The binder covers a mostly helical patch on the acyl carrier protein of Streptomyces platensis. Exposed leucines and an alanine lie along one helix, with an aspartate and a serine at one end, a lysine toward the other and a glutamate between them. The end of a neighboring helix borders the patch.

Target sequence: MAAVLTIDDLLRVLAECAGETAGADPSGDDAHRTFEEMGYDSLVLLETNARLKQDFGIDIPDEADGAKTPADLLTLANATTVGVA

Starting binder, a 78-residue minibinder: SSPSFAEQAMSIITDVLRDVLEENGGEEITEDIVNEAYERLKKLAKAKGINFMDFDDEADKKKLKNYLKRLKKRLKAQ

The predicted pose of the binder on its target:
Amino acid sequence: MAAVLTIDDLLRVLAECAGETAGADPSGDDAHRTFEEMGYDSLVLLETNARLKQDFGIDIPDEADGAKTPADLLTLANATTVGVA
Amino acid sequence: SSPSFAEQAMSIITDVLRDVLEENGGEEITEDIVNEAYERLKKLAKAKGINFMDFDDEADKKKLKNYLKRLKKRLKAQ
């Protein structure tokens, strides 16, 4: 049973994969910054996608190179989850 | 269900990097260690047909160095 992904969970996973030790909650404004602007490289994104599958059962398509921001990625992730019934 | 591309890629990366770390016995992450990890990953990526690198040797090695440091900490904690 797949869980609905929240923006807070996604931002936390991204930060963990990037090796950040921030103890503060990410703001909702980070959801609309590009991964490049946040300093997240492609290996961070790859690990994040793996973690989403492992922790939430979410399978991000190989062609998700159009997702430039956490909000874009969240939309892709939840479109998969919401469509499964 | 089937493993995703990201899961398959990260499994390969983690296995290779774990081996490299164990072979180098707790030493600091040097450029030689990063170079060896990079070359092993390139060979496996080609053999498996997986494109998980940016195809920029220096940028990819910097990313791998950062990941090796994180992985080493994770393995030490467990």
């Amino acid at each position: 049973m797949a869980a609905v992904l929240t923006i807070d969970d996604l931002l936390r996973v991204l930060a963990e994969c990037a090796g950040e030790t921030a103890g503060a909650d990410p703001s909702g404004d980070d959801a609309h910054r590009t991964f490049e602007e946040m300093g997240y490289d492609s290996l961070v994104l790859l690990e994040t996608n793996a973690r989403l599958k492992q922790d939430f059962g979410i399978d991000i398509p190989d062609e998700a190179d159009g997702a430039k921001t956490p909000a874009d990625l969240l939309t892709l992730a939840n479109a998969t989850t919401v469509g499964v019934a | 269900s089937s493993p995703s591309f990201a899961e398959q890629a990260m499994s390969i990366i983690t296995d290779v990097l774990r081996d490299v770390l164990e072979e180098n016995g707790g030493e600091e992450i040097t450029e030689d260690i990063v170079n060896e990890a990079y070359e092993r990953l390139k060979k496996l990526a080609k053999a498996k047909g997986i494109n998980f690198m940016d195809f920029d040797d220096e940028a990819d090695k910097k990313k791998l160095k950062n990941y090796l440091k994180r992985l080493k900490k994770r393995l030490k904690a467990q």

The binder's first helix lies against target residues from Leu46 to Gln54, while its third reaches Asp41, Ser42, Leu43 and Glu47, along with Cys17 and Ala18. Every structure and every verdict on binding here comes from computation, not experiment. All mutations are in the binder, and each mutant is built on and compared with the template, the best design so far.

## Mutant 1: F5I and E7D

Binder Phe5 grazes target Leu46 and Asp62, while Glu7 lies against target Ala50, Lys53 and Gln54 and forms a salt bridge with the lysine. In the prediction, this mutant looks like a much worse binder than the template. No reliable bound structure emerges. Aspartate keeps the charge but is one carbon shorter, so it may fall short of its partners, though F5I could also be responsible.

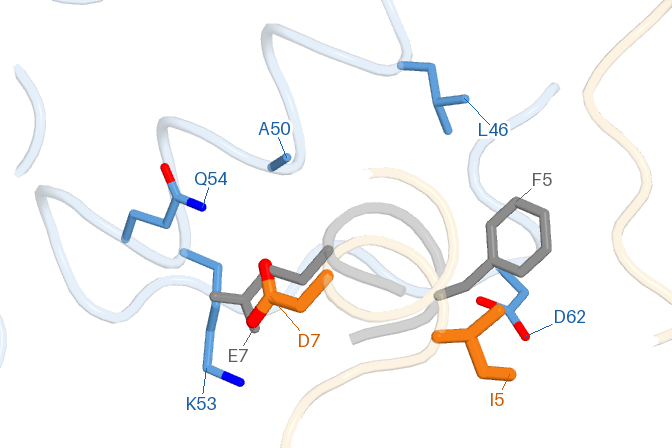
F5I and E7D, overlaid on the template's pose near target Leu46, Lys53 and Asp62, with old side chains gray, new ones orange and target residues blue. In every panel, a dashed line is a polar contact in that particular model; the text goes by what most predictions agree on, which may be fewer bonds.

## Mutant 2: S1W and K63L

Binder Ser1 only brushes target Lys53, whereas Lys63 rests on target Asp41 and hydrogen-bonds to Ser42. The predicted effect on binding is a reduction, and the mutant cannot be placed with confidence. A branched, nonpolar leucine may fit poorly beside those polar residues, but the bulky terminal tryptophan is a suspect too.

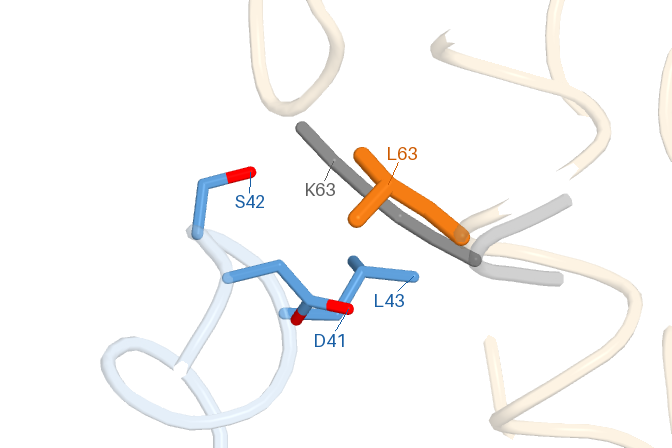
K63L beside target Asp41, Ser42 and Leu43.

## Mutant 3: A6R and F52V

Binder Ala6 sits against target Asn49 and Ala50, and Phe52 against target Leu46. These mutations are predicted to reduce affinity sharply, with no dependable pose. Arginine may be too large where alanine lets the helices approach closely, and valine may leave Leu46 less well covered.

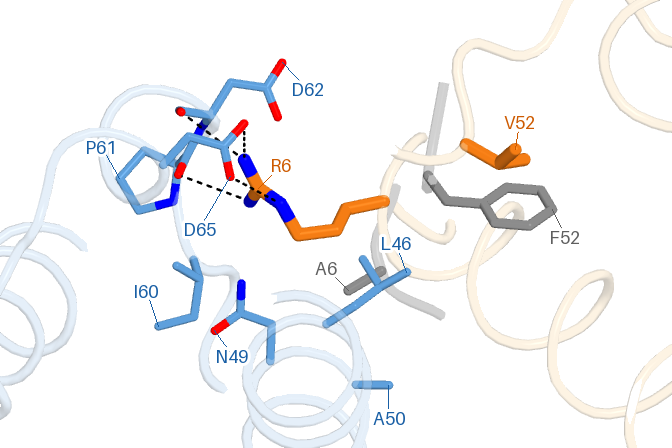
A6R and F52V with target residues including Leu46, Asn49 and Ala50.

## Mutant 4: S2P and M53L

Binder Ser2 makes a backbone hydrogen bond to target Lys53, and binder Met53 has no lasting target contact. The modelled interaction gains strength over the template. Pro2 keeps the bond and Leu53 still makes no steady contact, but binder Met10 and Lys63 now touch target Leu43. The benefit may be indirect, perhaps through better-ordered loops. Both mutations enter the template.

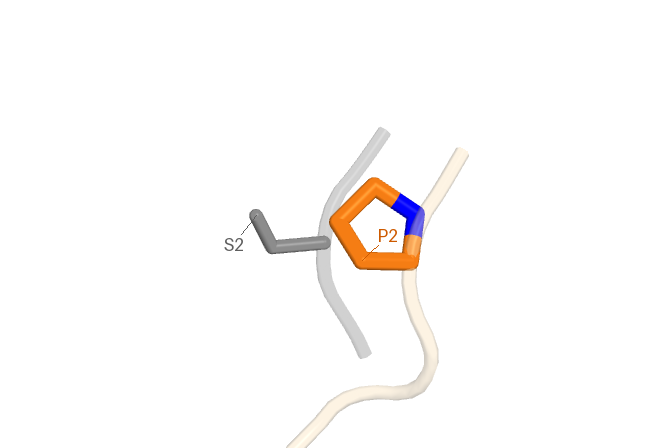
S2P, with no target residue close enough to draw.

## Mutant 5: I13E and N66M

Binder Ile13 lightly touches target Leu43 and Leu46, and Asn66 hydrogen-bonds to target Asp41. This mutant is expected to bind far worse than the template, and its position on the target is uncertain. Glutamate brings a charge next to two leucines, and methionine cannot donate asparagine's hydrogen bond, so either could be costly.

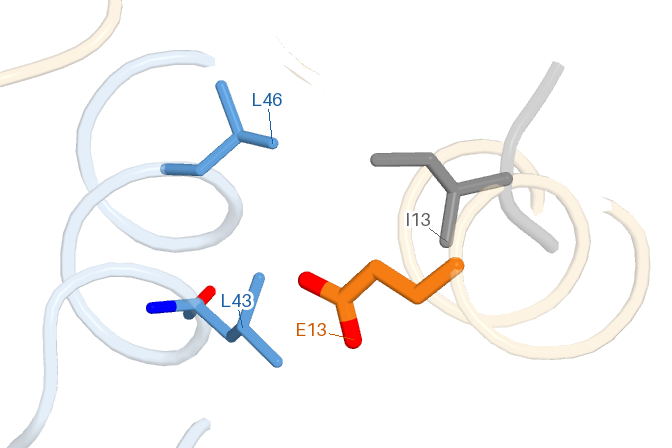
I13E beside target Leu43 and Leu46.

## Mutant 6: E7K and K63I

Binder Glu7 pairs with target Lys53, and Lys63 contacts target Asp41, Ser42 and Leu43. The computed effect is a reduction in binding. Lys7 still touches target Ala50 and Lys53 but loses the salt bridge and the Gln54 contact, while Ile63 keeps the packing without the Ser42 bond. Two facing lysines probably repel, although the isoleucine may contribute.

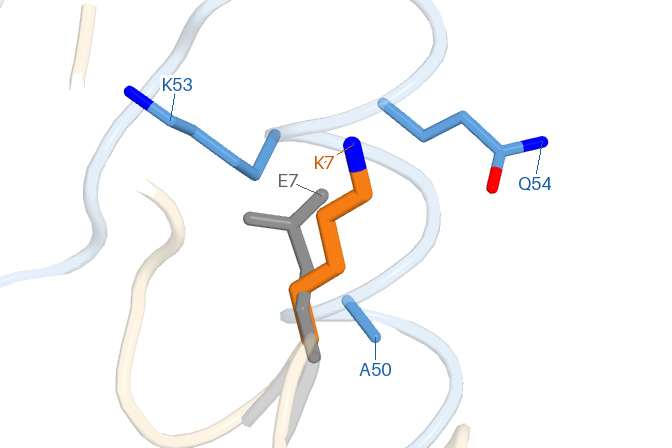
E7K beside target Ala50, Lys53 and Gln54.

## Mutant 7: K63L and R70F

Binder Lys63 lies by target Asp41 through Leu43. Arg70 hydrogen-bonds to the backbone of target Cys17 and leans on Ala18 and Gly19. The pair is predicted to weaken binding greatly, and no convincing complex forms. Backbone carbonyls at a helix end welcome a positively charged donor, a role phenylalanine cannot fill. K63L remains a possible cause as well.

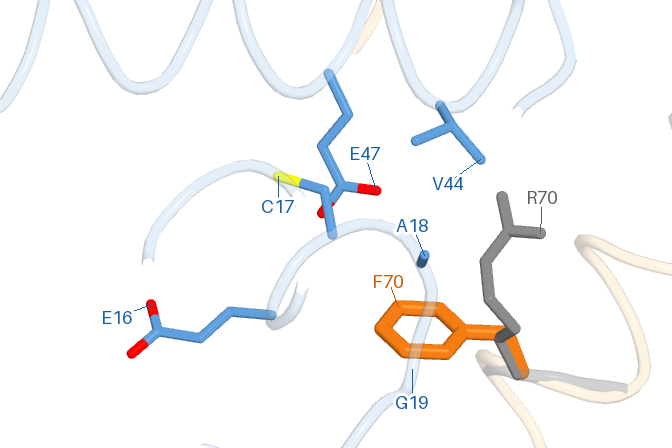
R70F, overlaid on the template's pose near target Cys17, Ala18 and Gly19.

## Mutant 8: E7D and R70M

These mutations replace binder Glu7, the partner of target Lys53, and Arg70, the donor to target Cys17. The modelled interaction loses much of its strength, leaving no trustworthy pose. Methionine is long and flexible like arginine but lacks its charge and donors, so polar contacts on both binder helices may suffer at once.

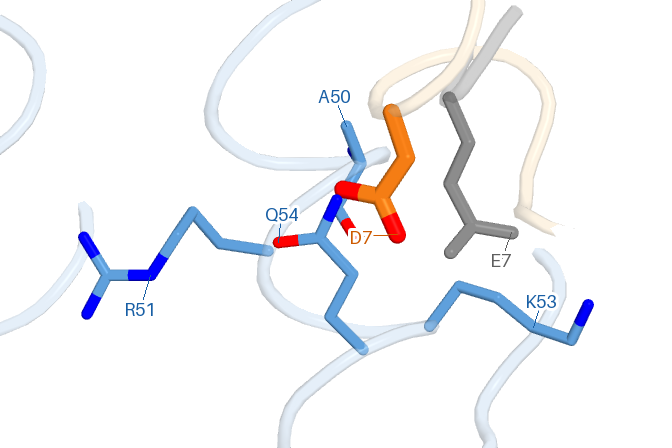
E7D, overlaid on the template's pose near target Ala50, Lys53 and Gln54.

## Mutant 9: E7D and I13F

Binder Glu7 reaches target Lys53, while Ile13 skims target Leu43 and Leu46. This mutant looks like a far worse binder in the model, which finds no secure placement. Phenylalanine may crowd the space near the leucines. All three mutants carrying E7D fare badly, which casts suspicion on it, though it is never tested alone.

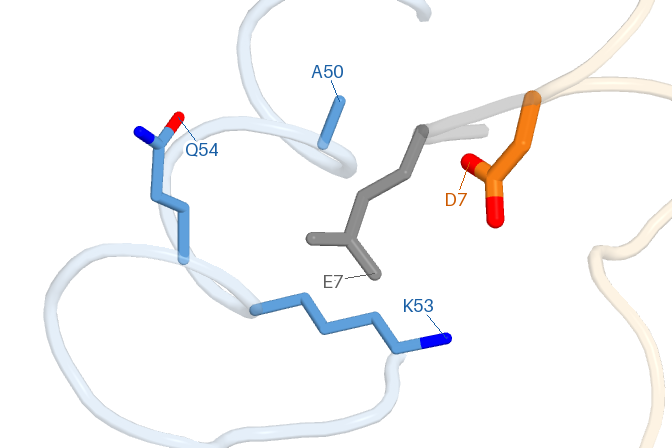
E7D beside target Ala50, Lys53 and Gln54.

## Mutant 10: R70W and R74H

Binder Arg70 bonds to the backbone of target Cys17. Arg74 bonds to the backbones of target Glu16 and Cys17 and forms a salt bridge with Glu47. The predicted effect is a large reduction in binding, without a credible pose. Neither ring offers arginine's reach or dependable positive charge, so this polar network probably comes apart.

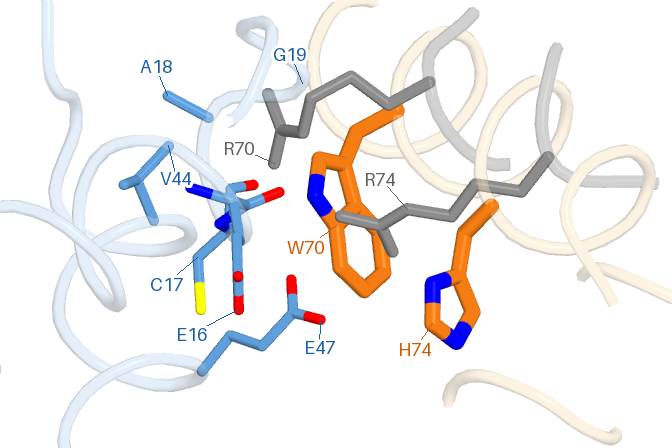
R70W and R74H, overlaid on the template's pose near target Glu16, Cys17 and Glu47.

## Mutant 11: E7Q and Y67F

Binder Glu7 is salt-bridged to target Lys53, and Tyr67 rests on target Leu43. The pair is predicted to preserve affinity, and the template stays. Gln7 still touches target Ala50 and Lys53, without the salt bridge or the Gln54 contact. Phe67 stays on Leu43, though binder Met10 slips off it. Length may matter more than negative charge at position 7, and the hydroxyl at 67 seems dispensable.

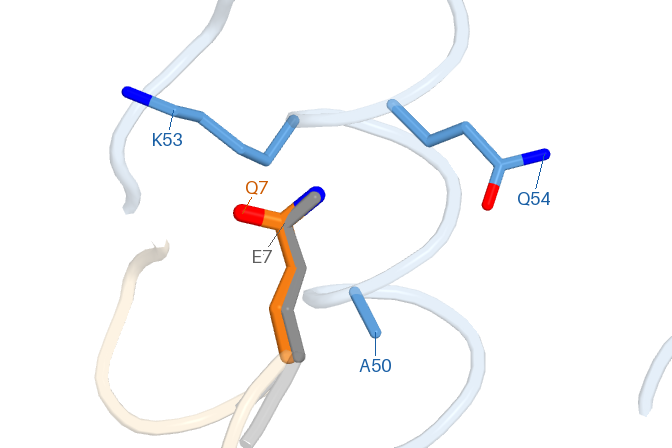
E7Q beside target Ala50, Lys53 and Gln54.

## Mutant 12: Y38W and K63A

Binder Tyr38 has no steady target contact, while Lys63 touches target Asp41 and Leu43 and bonds to Ser42. The modelled interaction gains greatly in strength, and both mutations join the template.

Ala63 still fits against target Asp41 and Leu43, and binder Asp60 takes over the bond to Ser42. Binder Leu53 now meets target Leu43 as Met10 leaves it, and binder Ser4 touches target Lys53. A small residue at 63 may let the binder settle closer, which would fit the poor showing of leucine and isoleucine there. Trp38 makes no steady target contact but could help from within the binder, so the credit cannot be assigned.

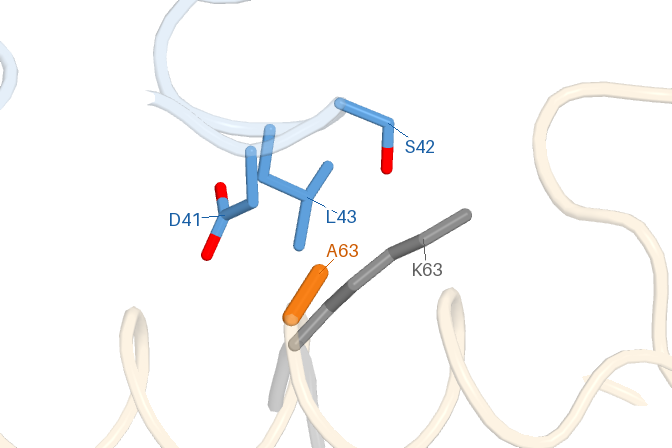
K63A beside target Asp41, Ser42 and Leu43.

## Mutant 13: F5M and L53K

In the new template, binder Phe5 lies against target Asp62, and Leu53 against target Leu43. This mutant is expected to bind worse. Met5 has no stable target contact, and binder Lys53 forms a salt bridge with target Asp65. The Asp60 bond to target Ser42, the Leu64 contact with target Leu43 and the Arg74 bond to target Glu16 all disappear. One new ion pair apparently cannot repay these losses.

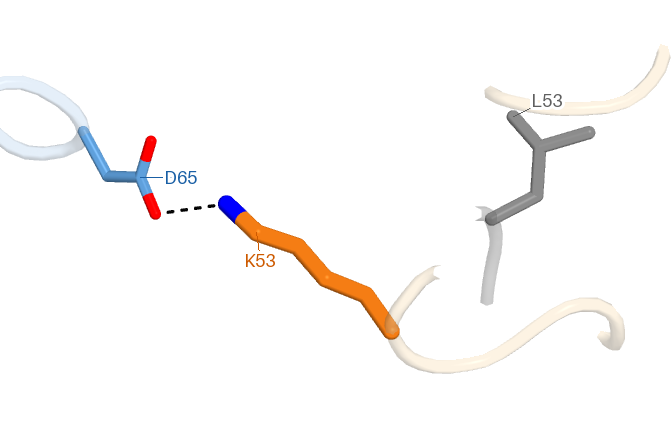
L53K beside target Asp65, with the template overlaid on the mutant's pose.

## Mutant 14: E27S and E31D

Neither binder Glu27, in a loop, nor Glu31, in the second helix, makes steady contact with the target. The computed effect on binding is neutral, so the template is unchanged. The replacements also stay clear of the target, which probably explains the tolerance, although binder Arg74 loses its bond to target Glu16.

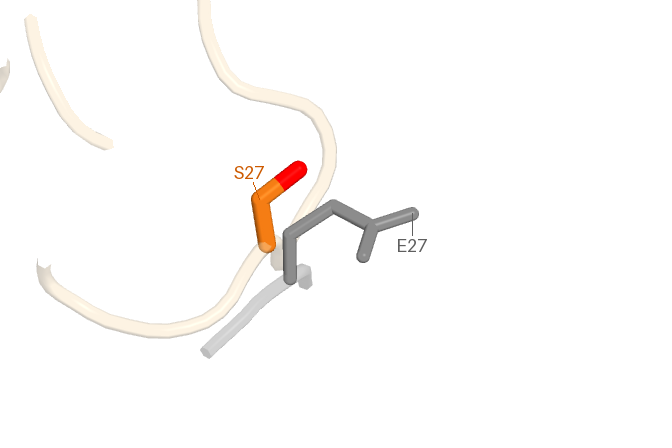
E27S, with no target residue close enough to draw.

## Mutant 15: E7Q and R40K

Binder Glu7 pairs with target Lys53, while Arg40 has no regular target partner. These mutations are predicted to leave affinity about the same, and neither is kept. Gln7 again touches target Ala50 and Lys53, and Lys40 stays off the interface. Binder Ser1 gains a hydrogen bond to target Lys53, and Phe5 leaves target Asp62. Once more the salt bridge appears optional.

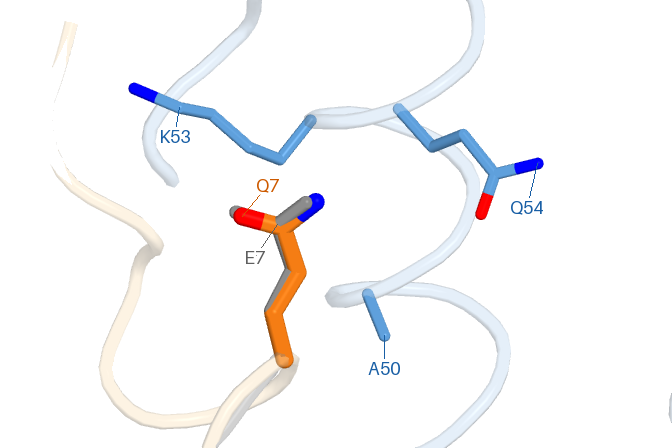
E7Q near target Ala50, Lys53 and Gln54.

## Mutant 16: A9L and A63Q

Binder Ala9 just reaches target Leu46, and Ala63 nestles against target Asp41 and Leu43. The modelled interaction weakens markedly. Leu9 packs against Leu46, and Gln63 keeps touching Asp41 and bonds to the backbone of target Gly39. However, positions 63 and 64 both lose target Leu43, and binder Asp60 and Asn66 lose their bonds to target Ser42 and Asp41. Added bulk at either mutated site may push the third helix out of place.

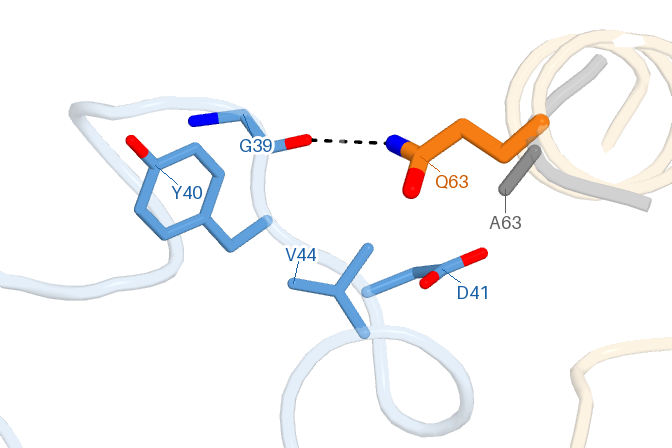
A63Q near target Gly39 and Asp41, with the template overlaid on the mutant's pose.

## Mutant 17: S4N and D60G

Binder Ser4 touches target Lys53, and Asp60 hydrogen-bonds to target Ser42. The mutant looks like a worse binder in the prediction. Asn4 adds a bond to target Asp59, while binder Ser1 and Phe55 gain contacts with target Lys53 and Ser42, respectively. But Gly60 makes no steady contact, binder Leu53 and Leu64 leave target Leu43, and Phe5 leaves target Asp62. Glycine removes the Ser42 bond and may loosen the third helix, plausibly outweighing the gains.

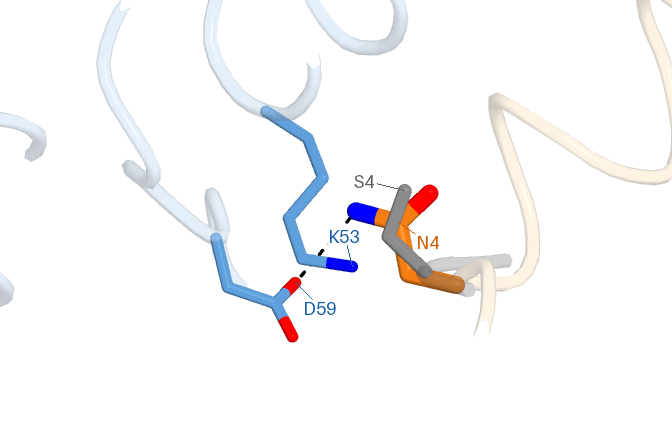
S4N beside target Lys53 and Asp59.

## Mutant 18: D60E and R74S

Binder Asp60 bonds to target Ser42, and Arg74 engages target Glu16, Cys17 and Glu47. The predicted effect is a large reduction in binding. Glu60 keeps the bond and adds others to the backbones of Ser42 and Leu43, but brings its negative charge close to target Asp41. Ser74 has no steady contact, and binder Arg70 picks up the Glu47 salt bridge. Repulsion, the loss of Arg74's backbone bonds, or both may explain the decline.

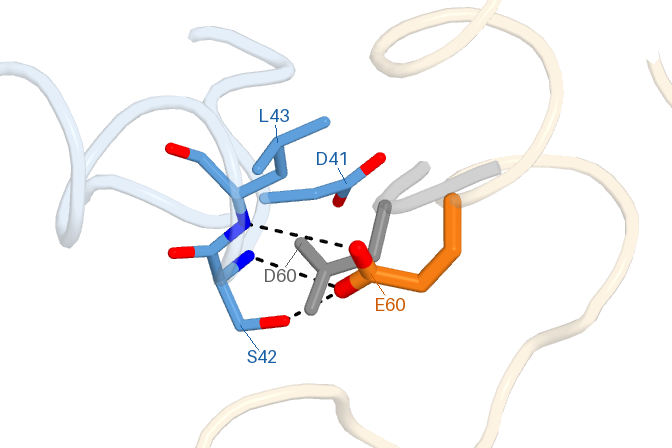
D60E near target Asp41, Ser42 and Leu43, with the template overlaid on the mutant's pose.

## The resulting design

The best design is mutant 12, which carries S2P, Y38W, M53L and K63A. Its interface is modelled with confidence, and it is predicted to bind far better than the starting binder.

Final sequence: SPPSFAEQAMSIITDVLRDVLEENGGEEITEDIVNEAWERLKKLAKAKGINFLDFDDEADKKALKNYLKRLKKRLKAQ

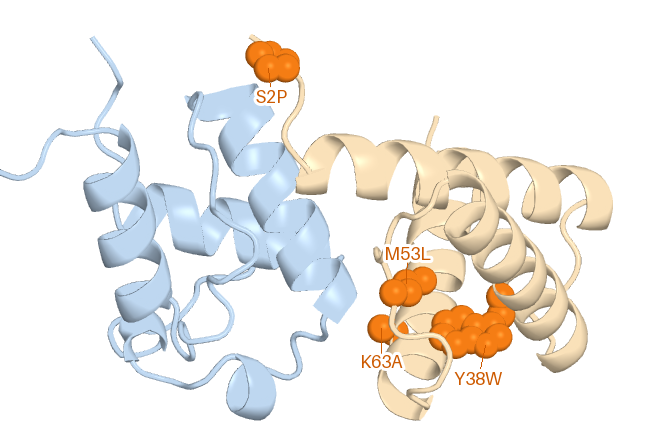
The final complex, with the target pale blue, the binder pale orange and side chains that differ from the start as orange spheres.

## What this target wants

Because the mutations come in pairs, single-position preferences remain inferences. The predictions favor nonpolar cover for the target's leucines: binder Leu53, Leu64 and an aromatic ring at 67 around Leu43, and Met10 on Leu46. They favor small side chains where the chains come close, with alanine at 63 and probably at 6 and 9.

Around this center, the models prefer binder Asp60 bonded to target Ser42, Asn66 bonded to target Asp41, and arginines at 70 and 74 to serve the backbone near target Cys17 and the charge of Glu47. Opposite target Lys53, binder position 7 accepts glutamate or glutamine.

The predictions argue against aspartate or lysine at 7, charge or extra bulk at 13, large residues at 63, glycine or glutamate at 60, and replacing either arginine. New contacts do not appear to pay when they come at the cost of the packing around target Leu43.